# Side-chain swaps in a minibinder against the phage DNA packaging protein Nu1

## The starting design

The starting design was a 77-residue minibinder with two helices laid against a largely helical surface of its target, the phage DNA packaging protein Nu1.

Target sequence: MIVNQKELAQCLGISSRRVRQLKEEGLFKLSQEGRGYGLEKSIQEYIEYKVNAETGRRASISKEEVQAEHEEVKKQISLLKLRKLRRELHEAADVEAFLSDMLIRFKNRLLSLPSKLAMQVMGEEDINAVILIIKRELNLVLEELSAYDPDEIDGQQDDTDEALDEYEEDEEMDG

Starting binder sequence: SSRKERIEEKIELIDEILDGIDDIQELIEDVAEEKEEKADPKDKKESAKKLAEILDTLNEAKKIFRKKKERLEELLQ

Folding the sequences together gives this model.
């Protein structure tokens, strides 16, 4: 899972300033192509760093405390992954429902269009008038597609916190 | 209904839309051919340009639906 520096700091329970300091010490290598960080790898690096820094202290108490922090960080990672996945699934479901309704309405308008055009152009001898009729009726049908534009519908301005309550899935999640 | 069935239903719906656009394009071509034979030569050239633009717009719409169909088919694999 790839996260930015602020998300990484949140998962580790430390400030972004502390993350930058640790980066200067050689922790937290950038992932593949971007400025993102591999979350699991970065957490393993942080835990190893803290364990090594505490070598030579009273090991049993320090070791249990580091282990508890490790388990808490693992829990925070799992919650972050779950929240991100639920947001992505919720947005996909909302888009799917809207798209299905739009497609059905568009199909119904398309299916009615041939008979409507035939009636309107049957009485027209002028090719310019026929073209105007065709263009007008097509614009009416295509207007819904222009307002929709799937590349522009990205629904990011909602309250995602409300969307996370009690979302359950019936689908298989092998992916 | 299952996720697979919902995806298959959308693919079928897109196929119906693509067929409907094809039928409309064919109607436009048939009507245009009939009416153009009676038009002045000046009007024939201008009307041919306008008809090509309309058909190109419908071709672009079909490309959009084909891309969506392709993505839905990938989800079934």

All structures were predicted, and every judgment of binding was computed from their interfaces rather than measured. Residues cited with numbers up to 77 belong to the binder, and those with higher numbers to the target.

Binder helix 1 set Leu13, Ile17, Ile21, Ile24, Leu27 and Val31 along a hydrophobic stripe running from target Leu103 to Val121. Helix 2 ran back past target Ile131 and Leu138, bringing Phe65 against Leu103, Phe106 and Leu145. Each mutant was made from, and compared with, the working design, meaning the best design up to that point.

## The helix 1 face and its borders

Swapping Glu16 to Arg and Lys35 to Arg likely disfavored complex formation by a large margin. Glu16 had formed a salt bridge with target Lys107, while Lys35 had hydrogen-bonded to the backbone of target Glu124 and rested against Ile127 and Val130. The mutant could not be placed reliably on the target. Repulsion between Arg16 and Lys107 was a plausible cause, as was a poor fit of Arg35, but the two were not separated.

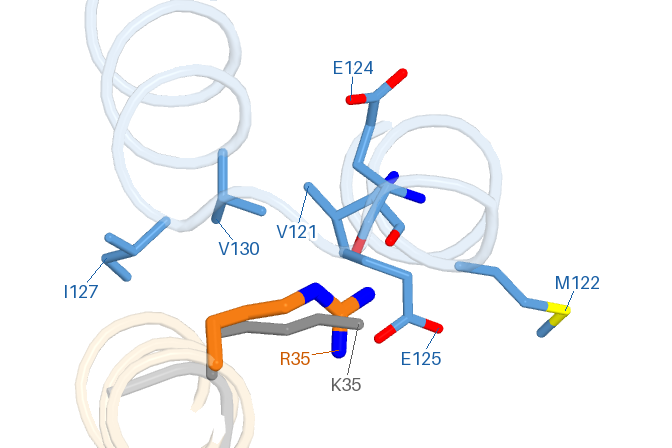
Lys35 to Arg is overlaid on the earlier pose near target Glu124, Ile127 and Val130, with the old side chain gray, the new one orange and target residues blue. These views use one predicted model apiece and draw its polar contacts as dashes; the text goes by what most predictions agree on, which may be fewer bonds.

Carrying Ile17 to Arg, the mutant was predicted to be a far weaker binder than the working design. Ile17 had nestled among target Leu103, Phe106, Lys107 and Leu110, and no dependable binding mode emerged for the mutant. Arginine probably forced a bulky, charged group into a mostly nonpolar site, next to a like charge.

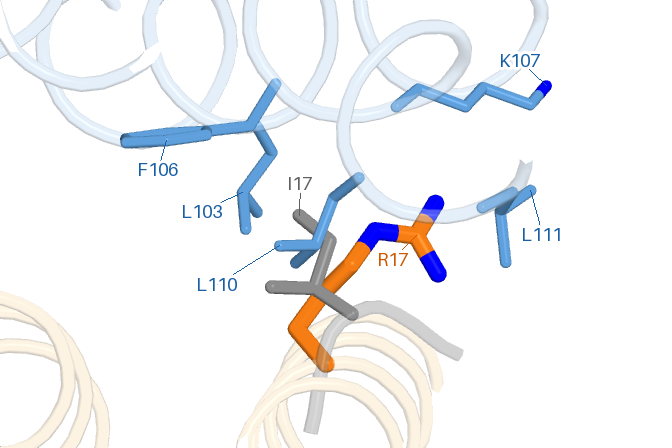
Ile17 to Arg is shown with target Leu103, Phe106, Lys107 and Leu110.

With Glu36 to Gln and Lys68 to Leu, the binder was expected to bind about as before. Gln36 kept the contact with target Ile127, suggesting that it needed no charge. Position 68 left target Pro150 and only grazed Leu99 and Leu103. New helix 1 contacts with Glu96 and Leu103 brought no net benefit, and the starting design was retained.

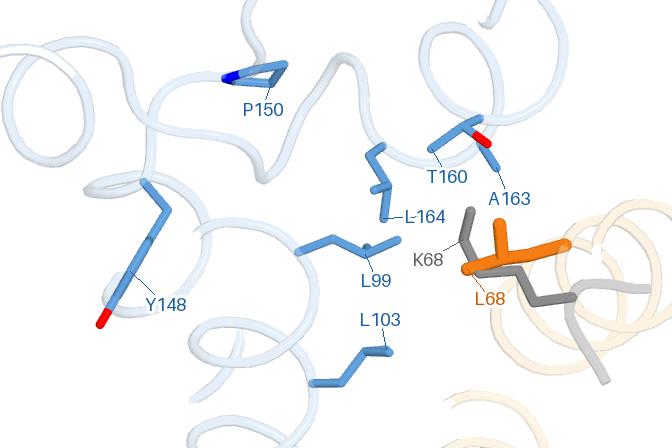
Lys68 to Leu is shown with target Leu99, Leu103 and Pro150.

Val31 to Ile likely favored complex formation, and this mutant became the working design. Both side chains met target Val121, but the extra carbon of isoleucine may have filled the space more snugly. Lys35 gained a hydrogen bond to the Val121 backbone, Ala39 reached target Ile127, and Ile64 reached Pro150. In exchange, Lys35 left Ile127 and Lys38 lost its salt bridge with target Glu125.

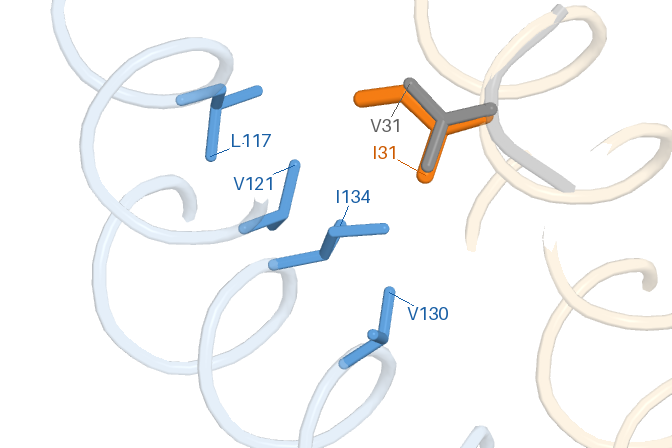
Val31 to Ile is shown with target Leu117, Val121, Val130 and Ile134.

## The helix 2 face

Carrying Ser47 to Ala and Lys68 to Leu, the mutant was predicted to bind much like the working design, which was kept. Ala47 touched target Ile127 as serine had, so the hydroxyl appeared dispensable. Lys68, which by now formed salt bridges with target Glu152 and Asp154, gave way to a leucine that merely brushed Leu99 and Leu103. The binder shifted, and new contacts from Arg6 and Lys10 may have offset the loss.

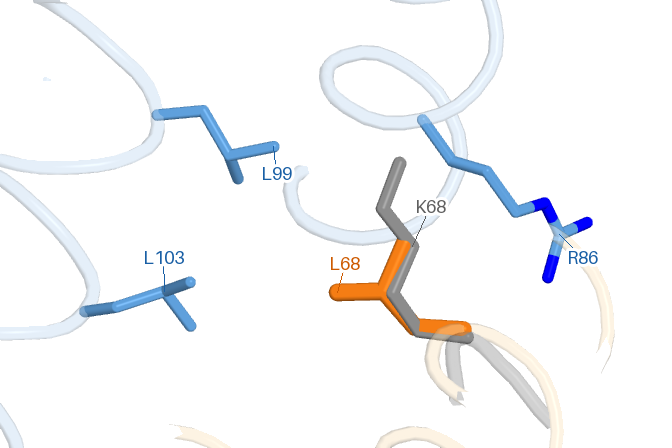
Lys68 to Leu is shown near target Leu99 and Leu103, with the old binder overlaid on the new pose.

With Ile64 to Gln and Phe65 to Glu, the binder was expected to bind less readily, and the pair was dropped. Position 64 lost target Pro150, while position 65 kept Leu145 but lost Leu103 and Phe106. A carboxylate was probably a poor substitute for an aromatic ring in this nonpolar patch, although neither swap was tested alone.

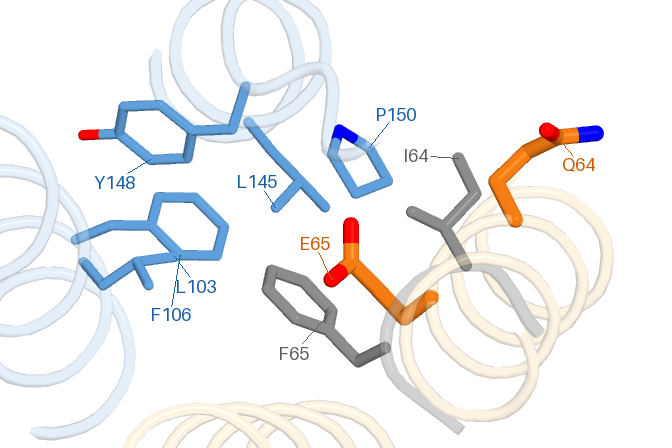
Ile64 to Gln and Phe65 to Glu are shown with target Leu103, Phe106, Leu145 and Pro150.

## The two ends of helix 1

Lys10 to Asn together with Ala32 to Met likely favored complex formation, and both swaps entered the working design. Lys10 had formed salt bridges with target Glu96 and Asp154, whereas Asn10 lay against Leu99, Ser100 and Leu103 and hydrogen-bonded to Ser100. Ala32 had lacked a consistent partner, whereas Met32 reached target Ile127, Ile131 and Ile134. The binder shifted, gaining contacts through Arg6, Ile7 and Ile14 and losing some through Leu27, Leu51 and Ile64. A closer fit at either end of the helix could have explained the gain.

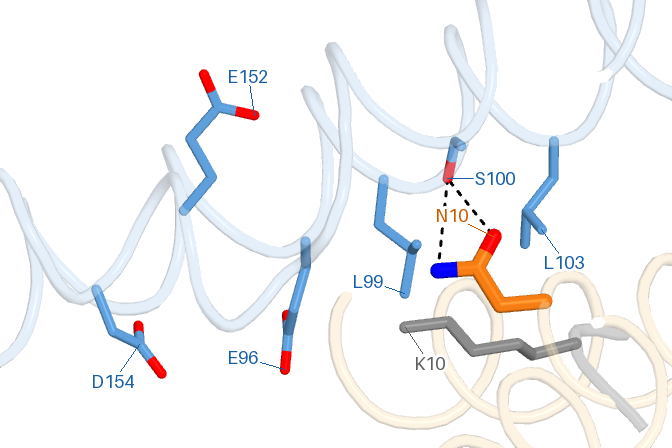
Lys10 to Asn is shown with target Glu96, Leu99, Ser100, Leu103 and Asp154.

Carrying Met32 to Val, the mutant was predicted to be about as strong a binder as the working design. Valine kept only target Ile131, and Lys35 slipped off Ile127. The long reach of methionine thus seemed unnecessary, although Met32 was retained.

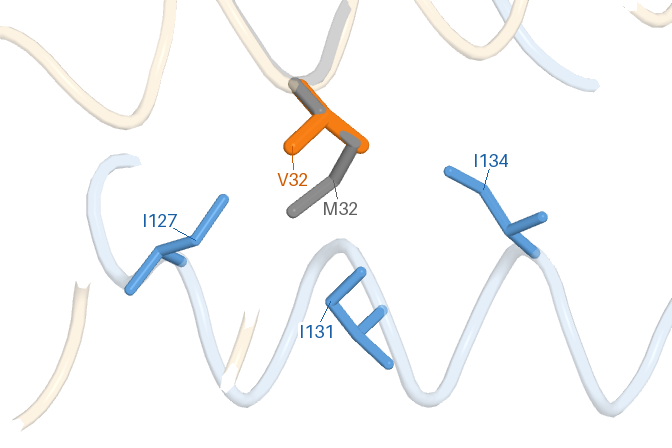
Met32 to Val is shown near target Ile127, Ile131 and Ile134, with the old binder overlaid on the new pose.

With Lys35 to Pro, the binder was expected to bind far less readily. Lysine had hydrogen-bonded to the backbone of target Val121 and Glu124 and leaned on Ile127 and Val130. Proline held none of these contacts, and Ile31 and Met32 lost partners too. Because proline lacks an amide hydrogen, it may also have distorted the end of the helix. Lys35 stayed.

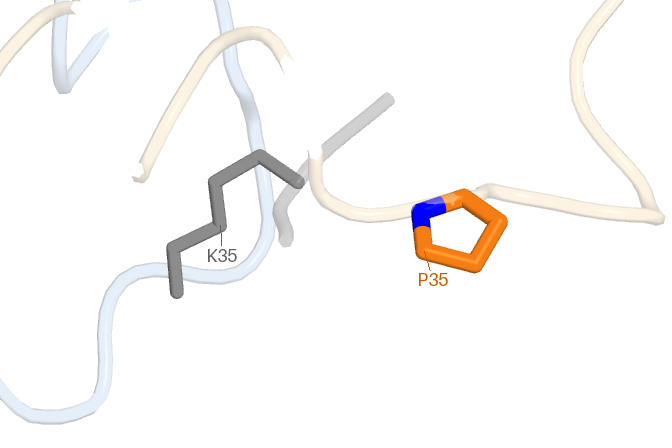
Lys35 to Pro is shown with the old binder overlaid on the new pose and no target residue near enough to draw.

Ile14 to Val with Glu36 to Pro likely disfavored complex formation strongly, and neither was kept. Val14 still touched target Leu103, but position 36 moved from Ile127 to Glu125. Lys35 and Ala39 also lost Ile127, and Met32 lost Ile134. The clustering of losses pointed to helix distortion by proline, without excluding a contribution from Val14.

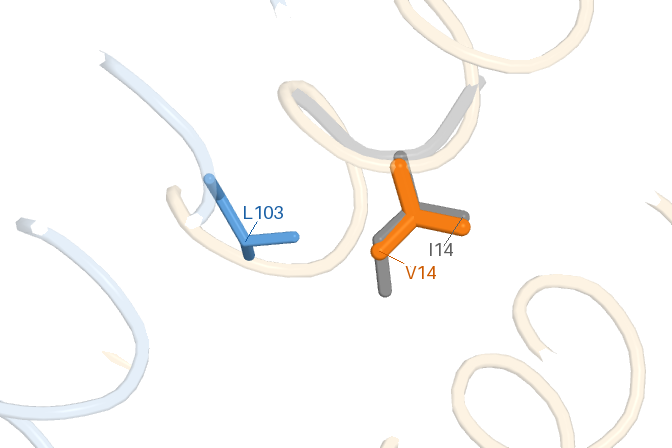
Ile14 to Val is shown near target Leu103, with the old binder overlaid on the new pose.

## Along helix 1 and across to helix 2

Carrying Leu27 to Phe, the mutant was predicted to bind about as well as the working design, so leucine remained. The ring kept target Pro114 and added Leu117, but this extra nonpolar contact gave no evident advantage.

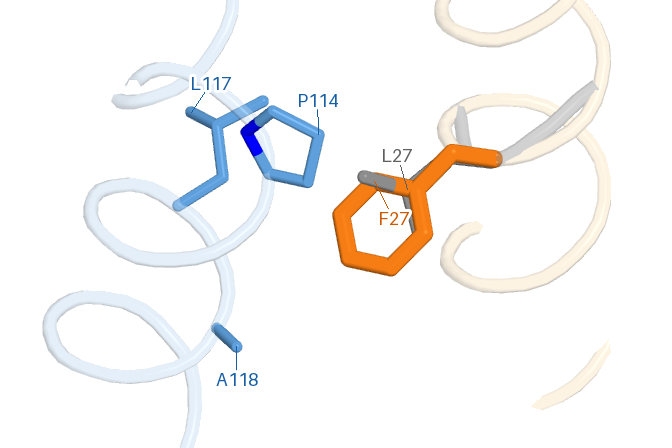
Leu27 to Phe is shown near target Pro114, Leu117 and Ala118, with the old binder overlaid on the new pose.

With Lys38 to Gly, the binder was expected to engage the target as before. Neither residue had a lasting target contact in this background, which probably explained the tolerance, even though Lys35 lost touch with Ile127. The swap was not adopted.

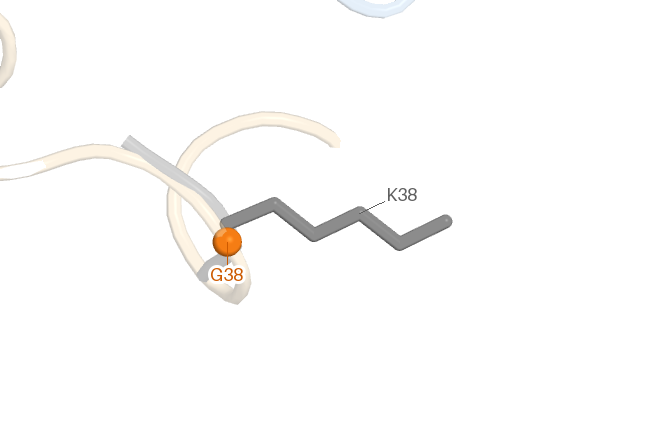
Lys38 to Gly is shown with the old binder overlaid on the new pose and no target residue within drawing range.

Asn10 to Gln with Lys50 to Gly likely left complex formation unaffected, and the working design stood. Glutamine preserved the hydrogen bond to target Ser100 and the contacts with Leu99 and Leu103, suggesting that either amide suited the site. Gly50 scarcely reached target Ile131, where lysine had rested. Ile7 lost Glu96 and Met32 lost Ile134, with no apparent net cost.

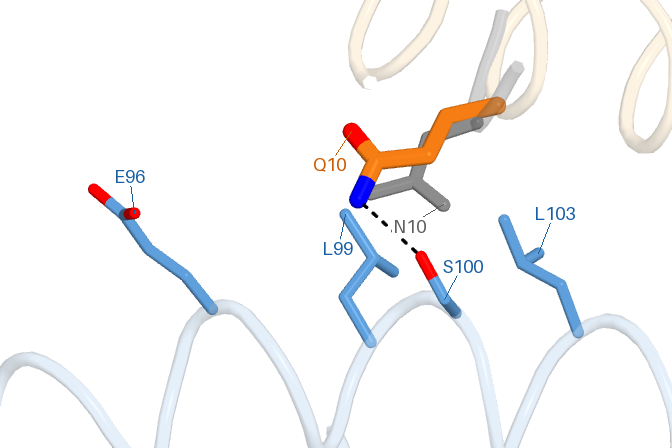
Asn10 to Gln is shown with target Glu96, Leu99, Ser100 and Leu103.

Carrying Leu13 to Lys and Arg71 to Met, the mutant was predicted to be a weaker binder and was set aside. Leu13 had covered target Leu103, Ile104 and Lys107. Lysine kept the first two and hydrogen-bonded to Ser100, but lost Lys107. Position 71 had no regular partner before or after, so the likelier cause was the new positive charge on a nonpolar patch near Lys107.

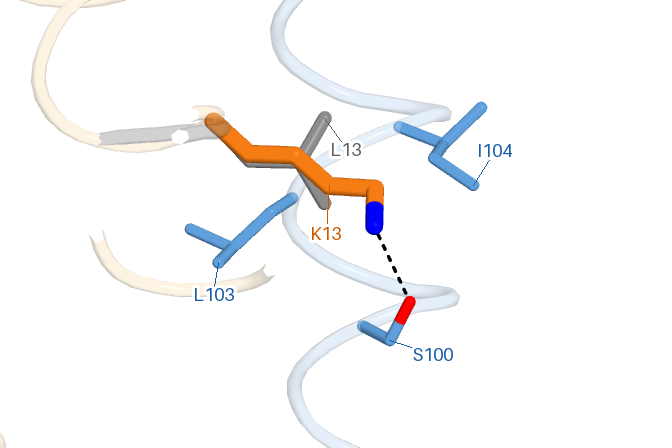
Leu13 to Lys is shown near target Ser100, Leu103 and Ile104, with the old binder overlaid on the new pose.

## Around target Ile131 and Lys135

With Leu27 to Ala and Lys50 to Glu, the binder was expected to bind as readily as before. Ala27 only skimmed target Pro114, while Glu50 kept Ile131 and added a salt bridge with Lys135. The effects may have cancelled, or both may have been small, as earlier swaps at these positions suggested. Neither was carried forward.

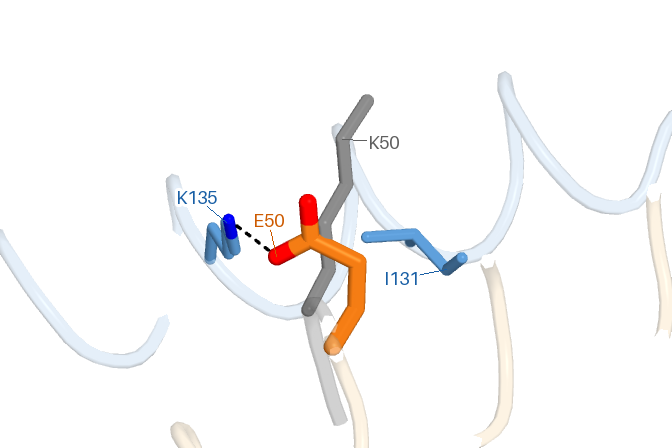
Lys50 to Glu is shown with target Ile131 and Lys135.

Ile54 to Thr likely made little difference to complex formation and was not kept. Isoleucine had pressed against target Ile131, Ile134 and Lys135, whereas the smaller, more polar threonine made only glancing contact with these and Leu138. The contacts did not explain why this loss was tolerated.

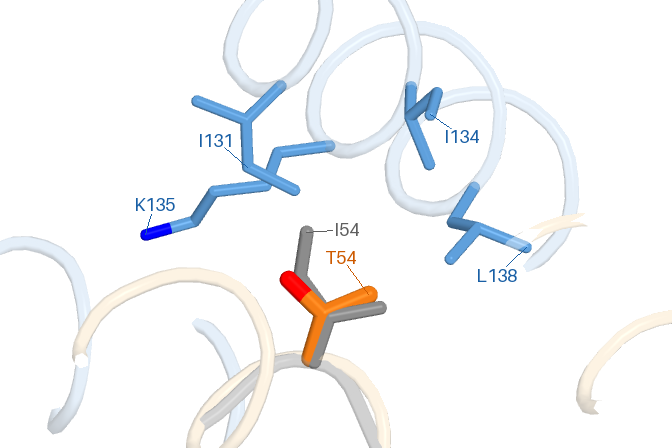
Ile54 to Thr is shown near target Ile131, Ile134, Lys135 and Leu138, with the old binder overlaid on the new pose.

Carrying Lys50 to Gln and Ile54 to Leu, the mutant was predicted to roughly match the working design and did not replace it. Gln50 stayed on target Ile131, Leu54 traded Ile131 for Leu138, and Met32 lost Ile134. This surface appeared to accept varied side-chain shapes.

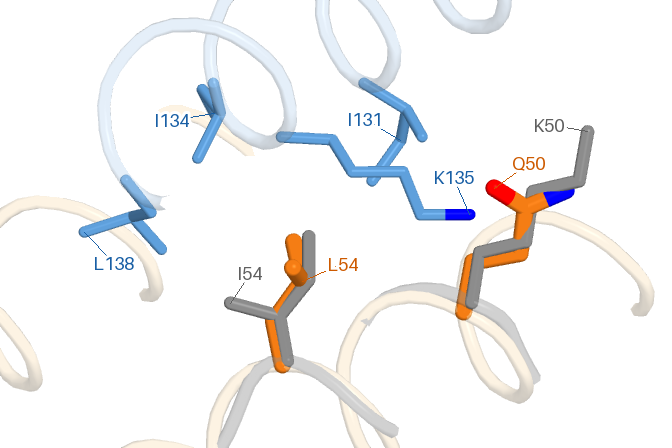
Lys50 to Gln and Ile54 to Leu are shown with target Ile131, Ile134, Lys135 and Leu138.

## The whole interface

The best design overall combined Lys10 to Asn, Val31 to Ile and Ala32 to Met. It was predicted to bind far better than the starting design, and its interface was modelled with confidence.

Final binder sequence: SSRKERIEENIELIDEILDGIDDIQELIEDIMEEKEEKADPKDKKESAKKLAEILDTLNEAKKIFRKKKERLEELLQ

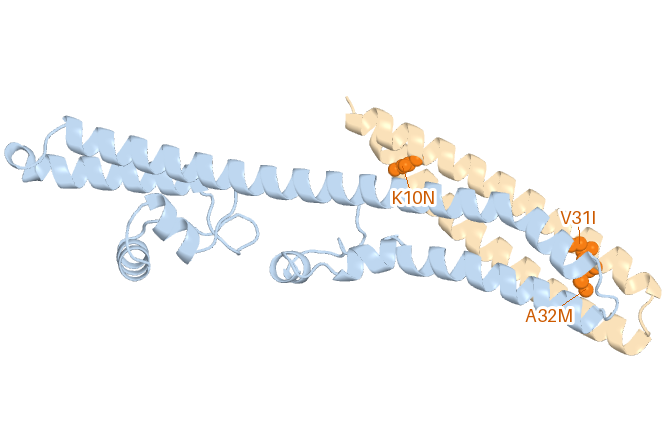
The final complex is shown with the target pale blue, the binder pale orange and the changed side chains Asn10, Ile31 and Met32 as orange spheres.

The predictions favored a nonpolar binder face over target Leu103, Phe106 and Leu110, centered on Ile17 and probably supported by Leu13 and Phe65. Ile21, Ile24, Ile28 and Leu58 extended this face but were never varied. Near target Val121 and Ile127, the models preferred isoleucine to valine at position 31, along with a Lys35 able to reach the target backbone. They also favored an amide at position 10, hydrogen-bonded to target Ser100, in combination with methionine or valine at position 32.

Positions 27, 38, 47, 50, 54 and 68 tolerated the swaps tried, and added contacts there brought no predicted gain. The clearest things to avoid were arginine at position 17 and proline at position 35. Paired swaps argued less directly against charge at positions 13 and 65, proline at position 36, and arginines at positions 16 and 35, the first of which would remove the salt bridge to target Lys107.